Side-chain edits to a minibinder against a Bacteroidota LysM protein

The starting design is a 64-residue minibinder with three helices, modelled against the peptidoglycan-binding protein LysM from Bacteroidota, of which the sequence below may be one domain. All structures and binding effects described here are predicted by computation, and none has been measured.

Target sequence: MLESMRADIISKDKIQYKLKYNRFKNSLARVESMNNWKEFNRYGFIGKYQFGKSALEATGYGSITLLDFKVNPGIFPEAEQEKAMDILLKINETSLNEYFKRYVGYTVSDTIRITRAGILAAAHLAGPANVRQYLDSFGSKNLKDRMGTSISDYLYRFSR

Starting binder sequence: EEEEEEERLKKMYRKALKDFTIEQLEELLEFMEELSSESNDNSRYTRTLIKVIKEMLEERRKEQ

Predicted starting complex, target first:
Amino acid sequence: MLESMRADIISKDKIQYKLKYNRFKNSLARVESMNNWKEFNRYGFIGKYQFGKSALEATGYGSITLLDFKVNPGIFPEAEQEKAMDILLKINETSLNEYFKRYVGYTVSDTIRITRAGILAAAHLAGPANVRQYLDSFGSKNLKDRMGTSISDYLYRFSR
Amino acid sequence: EEEEEEERLKKMYRKALKDFTIEQLEELLEFMEELSSESNDNSRYTRTLIKVIKEMLEERRKEQ
């Protein structure tokens, strides 16, 4: 009797987790490429999630070059980009697991509420090492990309 | 040819995971095995990453 109720509760939790995960990925794709899996830029970021060289290497797609992707985006199809993103998010999440425990729920620099989604989005932007530096410095080491977007911008944007 | 590609992948994965603890490798392995099972994904990349994680776990458990 209680086993069927427990299984139903676990099933609902899985559905809610998947919905939140998919919303997170969709938000990240909109920010990075406006959902365009063929997108690229002059700095060598490619695809729906704007994978950089390190991200491509970490997921096993390190042989894909900007030039080859420009000429034929089909060498890195959307379905493979989704798999690469799932693997990359898990690698980053696992790499930062102690930092979630330490910092989620706190506010840094008086204005930046630290959330799980914010940490993951910032790690996608700047890599887990730079997110660690930001958190351990209480926000003073706030790396920006070439477009002026900072770790704190991602933390704030995805804190909702 | 195929073996050379697999060795390239293993090198990339080992570099990405070099600082993971045993506990982190175990967490990632569980995720990868679920991913492979749920999606029917038997891609070279998935299989190779699972192999690498298992090899790294074996190596590090011997160092205890």
């Amino acid at each position: 009797m209680l086993e069927s109720m427990r299984a139903d509760i676990i099933s609902k939790d899985k559905i809610q987790y998947k919905l939140k995960y998919n919303r997170f990925k969709n938000s990240l794709a909109r920010v990075e490429s406006m959902n365009n899996w063929k997108e690229f830029n002059r700095y060598g970021f490619i695809g729906k999630y704007q994978f950089g060289k390190s991200a491509l290497e970490a997921t096993g797609y390190g042989s894909i070059t900007l030039l080859d992707f420009k000429v034929n985006p089909g060498i890195f199809p959307e379905a493979e980009q989704e798999k690469a993103m799932d693997i990359l998010l898990k690698i980053n999440e696992t790499s930062l697991n102690e930092y979630f425990k330490r910092y989620v729920g706190y506010t840094v620099s008086d204005t930046i509420r630290i959330t799980r989604a914010g940490i993951l989005a910032a790690a996608h932007l700047a890599g887990p090492a730079n997110v660690r530096q930001y958190l351990d410095s209480f926000g003073s080491k706030n790396l920006k990309d070439r477009m002026g977007t900072s770790i704190s911008d991602y933390l704030y944007r995805f804190s909702r | 040819e195929e073996e050379e590609e697999e060795e390239r992948l293993k090198k990339m994965y080992r570099k990405a995971l070099k600082d993971f603890t045993i506990e982190q490798l175990e967490e990632l392995l569980e995720f990868m095995e679920e991913l492979s099972s749920e999606s029917n994904d038997n891609s070279r990349y998935t299989r190779t990453l699972i192999k690498v994680i298992k090899e790294m776990l074996e190596e590090r458990r011997k160092e205890q």

The binder's first helix lies along target residues 58 to 62, with Y45 of its third helix alongside. Its second helix and the flanking loops follow the target helix running from K83 to S95. Each trial is compared with the reference, the best design so far, which is initially the starting design. Edited residues always belong to the binder.

Trial 1. The edit F20->Q replaces a loop phenylalanine that rests against target I91, T94 and S95. By the model's reckoning, the variant is a far weaker binder than the reference. No reliable bound arrangement emerges, probably because a polar amide is a poor cover for the hydrophobic surface around target I91.

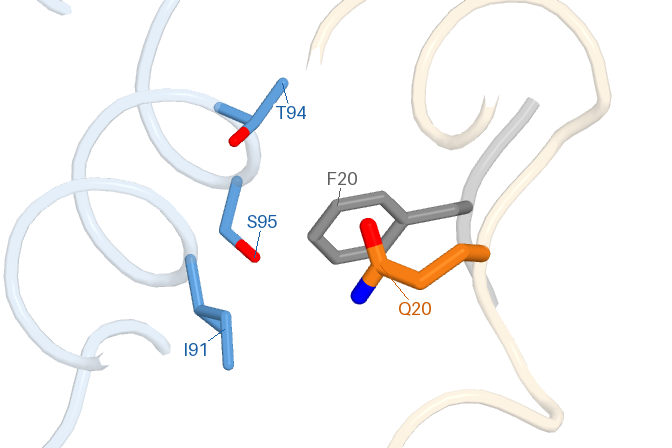
F20->Q beside target I91, T94 and S95, with the old side chain in gray, the new one in orange and target residues in blue. Only one of the repeated predictions is pictured each time, with dashes for its possible hydrogen bonds; some don't hold up in repeat predictions, and the text doesn't count them.

Trial 2. F20->L puts an aliphatic side chain in place of the same ring, over target I91, T94 and S95. Swapped into the reference, the change is predicted to impair binding severely. The model again cannot place the binder with confidence. Hydrophobicity alone seems insufficient here, and the size and flat face of phenylalanine may both matter.

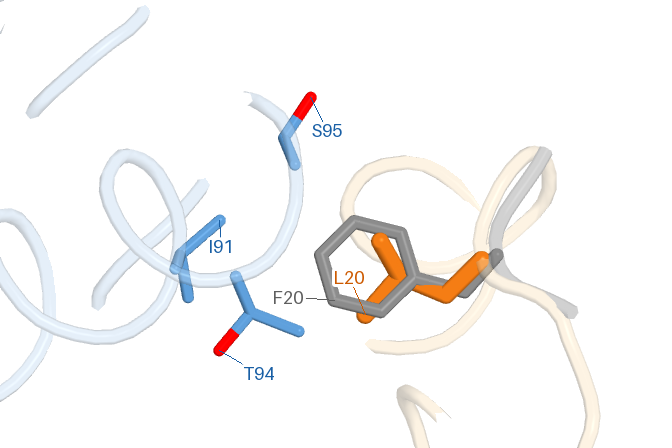
F20->L beside target I91, T94 and S95.

Trial 3. L35->P alters a second-helix leucine that only grazes target I87. Following this edit, the binder is expected to bind much more weakly. Its position on the target becomes uncertain. Since leucine offers little contact to lose, the likely cause is proline itself, which lacks a backbone amide hydrogen and tends to break helices.

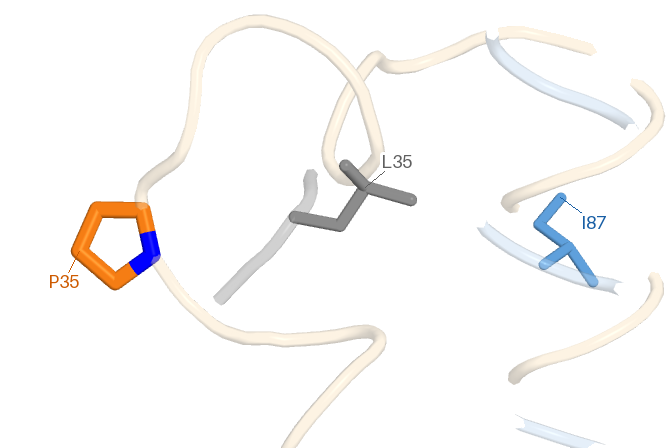
L35->P, overlaid on the reference pose, with target I87.

Trial 4. M32->W exchanges a second-helix methionine lying against target I87. The model rates the variant a far weaker binder than the reference. It finds no dependable docking, which suggests that a bulky, rigid indole cannot fit where flexible methionine does.

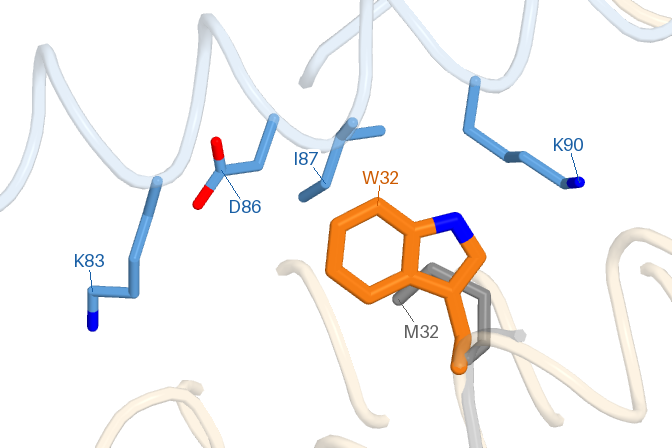
M32->W, overlaid on the reference pose, with target K83, D86, I87 and K90.

Trial 5. L35->Y returns to the leucine at the fringe of target I87. In the prediction, the change boosts binding greatly. Tyrosine lies against target D86 and forms a hydrogen bond with it, although binder M12 loses touch with target G62. The longer side chain apparently reaches a carboxylate that leucine cannot use, while remaining compatible with the helix. This variant becomes the reference.

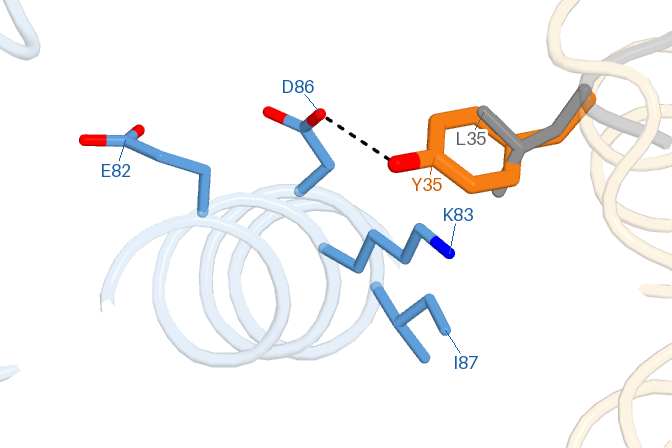
L35->Y beside target E82, K83, D86 and I87.

Trial 6. S39->I changes a serine, one helical turn further on, that has no lasting contact with the target. With this edit, the binder is predicted to bind more strongly. Isoleucine settles against target K83, plausibly using the hydrocarbon stem of the lysine. In the binder's first helix, R8 now meets target S63, M12 regains target G62, and K15 forms a salt bridge with target E57, so the benefit may not be wholly local. The reference now carries Y35 and I39.

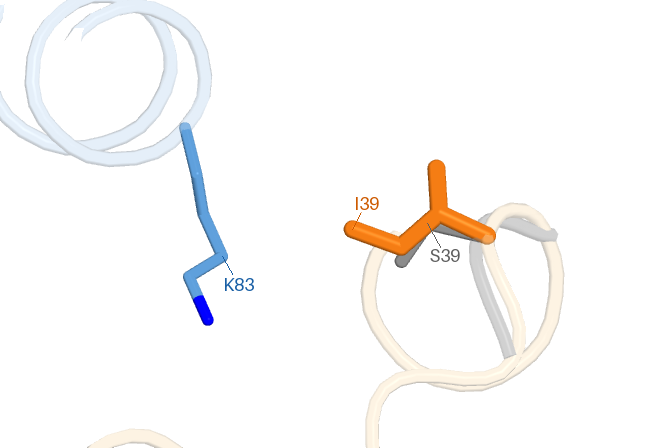
S39->I beside target K83.

Trial 7. L28->M replaces a second-helix leucine in contact with target I91. As modelled, the variant is about as good a binder as the reference. Methionine keeps target I91 and adds K90, while binder R8 leaves target S63. The two similarly sized hydrophobic residues appear interchangeable, and leucine stays.

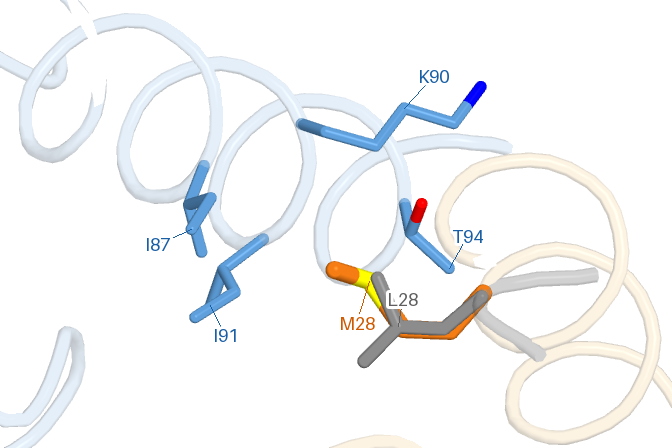
L28->M beside target I87, K90, I91 and T94.

Trial 8. L17->M edits a first-helix leucine that just brushes target I91. The substitution is computed to impair binding. Methionine makes no persistent target contact, binder F20 loses target I91, and binder R8 loses target S63. Leucine may therefore act indirectly, holding the F20 ring in place.

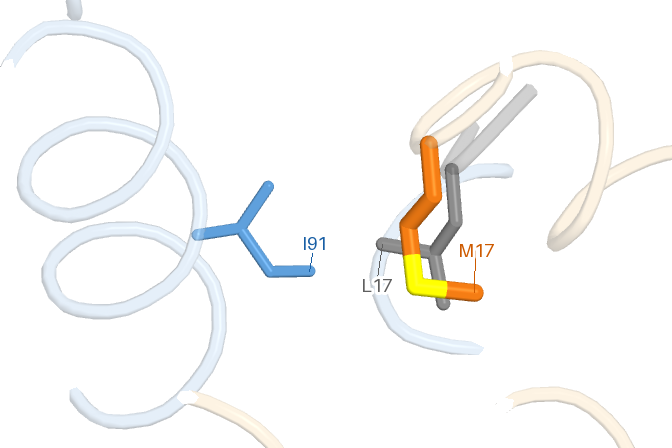
L17->M beside target I91.

Trial 9. R8->Q removes a first-helix arginine that touches and hydrogen-bonds to target S63. Afterwards, the binder is expected to bind about as strongly as before. Glutamine has no stable partner on the target, so this peripheral hydrogen bond seems to be worth little. The reference is unchanged.

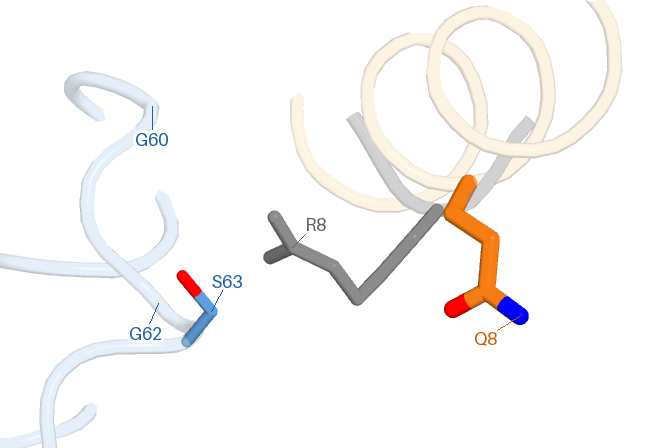
R8->Q beside target G60, G62 and S63.

Trial 10. D41->G removes a loop aspartate that lies against target K83 and forms a salt bridge with it. By the model's estimate, the variant is a much weaker binder than the reference. No trustworthy complex results. Glycine both deletes the charge pair and probably loosens the loop, and this trial cannot separate the two effects.

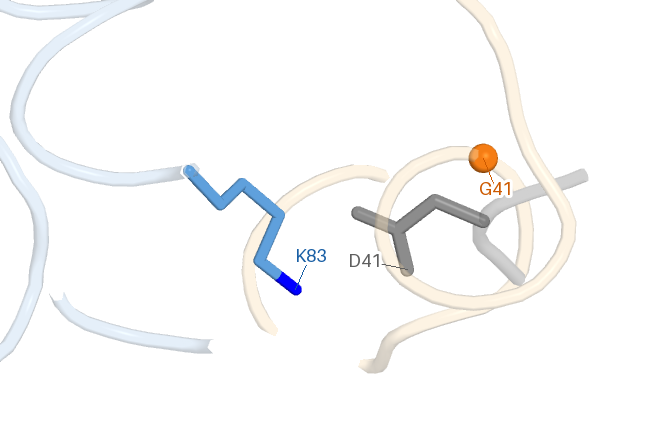
D41->G, overlaid on the reference pose, with target K83.

Trial 11. A16->S adds a hydroxyl to a first-helix alanine facing target A58. Introduced into the reference, the change leaves predicted binding essentially unaltered. Serine preserves the contact with target A58, while that between binder R8 and target S63 lapses. Small size may matter more than polarity here, and alanine is retained.

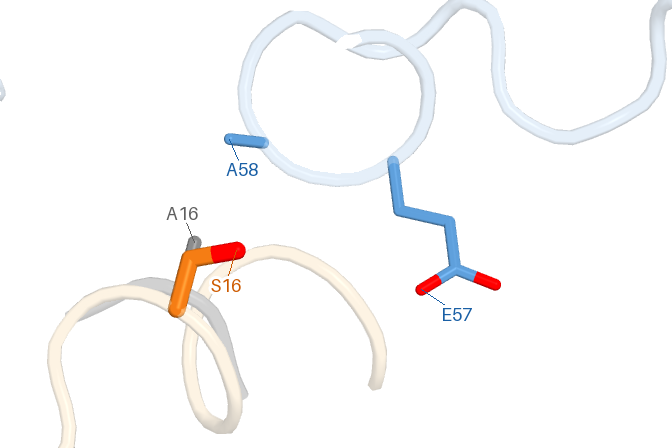
A16->S beside target E57 and A58.

Trial 12. F31->V replaces a second-helix phenylalanine resting on target K90. Following the edit, the modelled binder binds far more weakly. Its placement is no longer confident. Valine is probably too short to cover the lysine stem, and its branching near the backbone also suits a helix poorly.

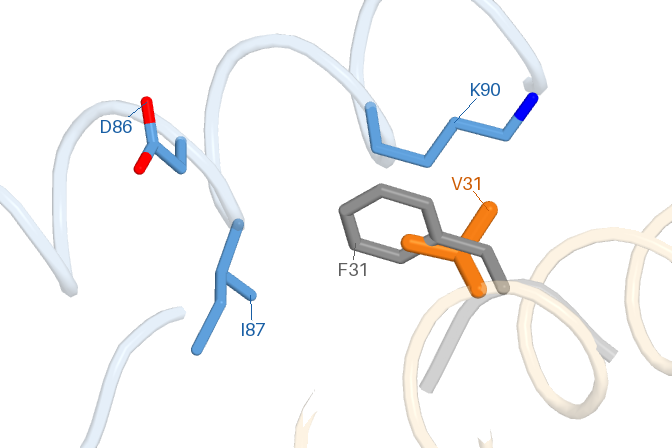
F31->V, overlaid on the reference pose, with target D86, I87 and K90.

Trial 13. M12->I changes a first-helix methionine that touches target E57 and G62. The model judges the variant a weaker binder than the reference. Isoleucine keeps only target E57, and binder R8, L9 and Y45 lose target S63, G60 and Y61, respectively. Its branching next to the backbone may disturb how this helix sits.

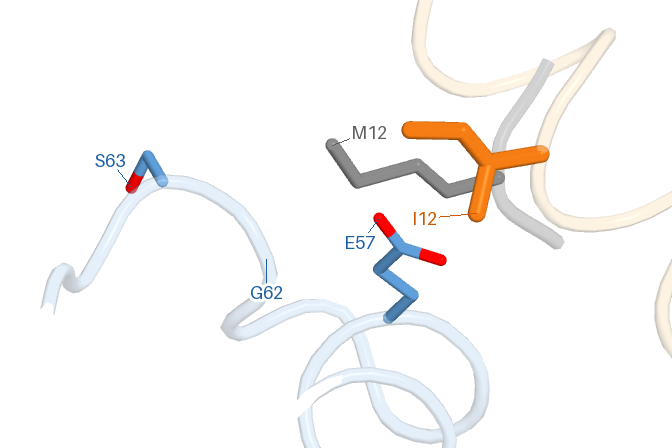
M12->I beside target E57, G62 and S63.

Trial 14. F31->Q puts an amide in place of the ring on target K90. This change is predicted to impair binding. Glutamine hydrogen-bonds to target T94, binder L28 picks up target K90 and T94, and binder Y13 gains a hydrogen bond to the backbone of target T59. However, binder R8 loses target S63, and binder E27 loses its salt bridge with target K90 while escaping the like charge of target E93. Glutamine's length may explain why it does less harm than valine, but neither seems to replace aromatic packing on the lysine.

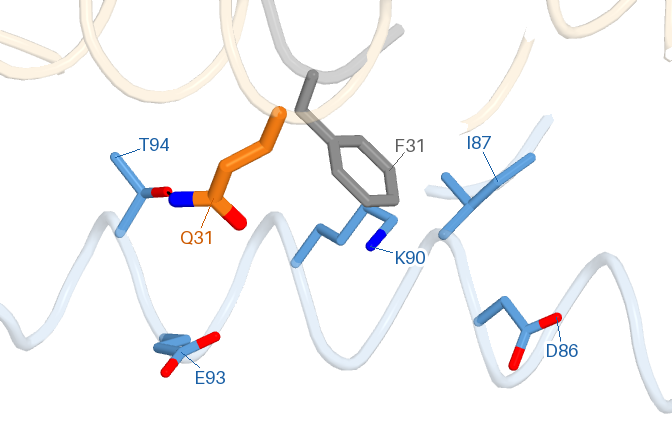
F31->Q beside target D86, I87, K90, E93 and T94.

Trial 15. M12->N revisits the methionine contacting target E57 and G62. With asparagine, the binder is expected to bind more strongly. Like isoleucine, it keeps only target E57, and binder R8 and Y45 lose target S63 and Y61, but here binder L9 stays on target G60. A small polar residue may suit the neighbourhood of a glutamate, although the contacts do not really explain the gain. N12 joins the reference.

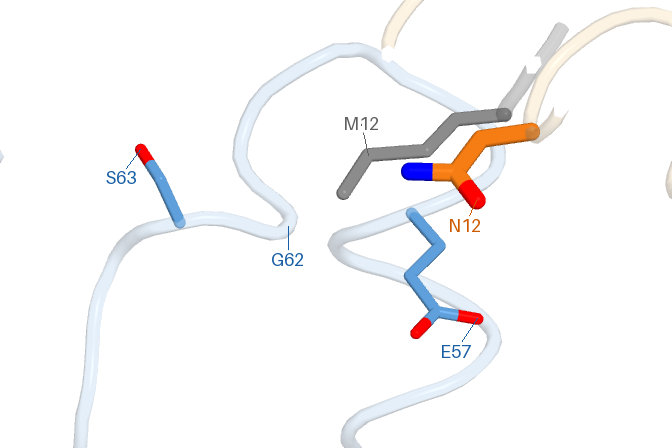
M12->N beside target E57, G62 and S63.

Trial 16. L28->M is tried again on the updated reference, where leucine still touches target I91. In the model, the variant binds about as well as the reference. Methionine once more contacts both target K90 and I91, showing that an added contact need not improve the prediction. Leucine is kept.

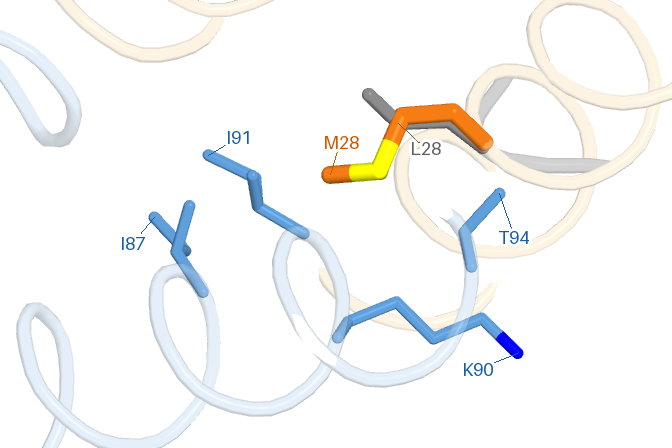
L28->M beside target I87, K90, I91 and T94.

The best design is thus that of trial 15, combining L35->Y, S39->I and M12->N. It is predicted to bind far more strongly than the starting design, and its interface is modelled with confidence.

Final binder sequence: EEEEEEERLKKNYRKALKDFTIEQLEELLEFMEEYSSEINDNSRYTRTLIKVIKEMLEERRKEQ

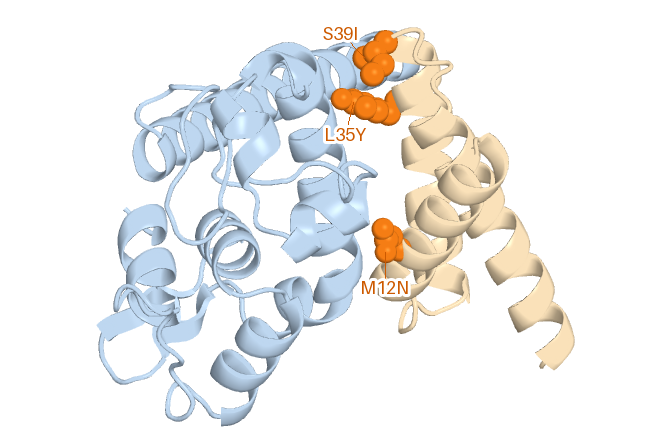
The final complex, with the target in pale blue, the binder in pale orange and the side chains that differ from the start as orange spheres.

Against this target, the predictions favor close coverage of the helix from K83 to S95. That means aromatic rings at binder position 20, over target I91, T94 and S95, and at 31, on target K90, with methionine at 32 against target I87. Leucine or methionine serves at binder position 28, and leucine is preferred at 17. Around target D86 and K83, the model favors a hydrogen-bonding tyrosine at binder position 35, a hydrophobic isoleucine at 39 and an acidic aspartate at 41. Facing target E57 and A58, it prefers asparagine at binder position 12 and accepts a small alanine or serine at 16, while the arginine at 8 appears dispensable. The changes to avoid, on these predictions, are smaller or polar replacements for the rings at 20 and 31, tryptophan at 32, proline at 35, glycine at 41, methionine at 17 and isoleucine at 12.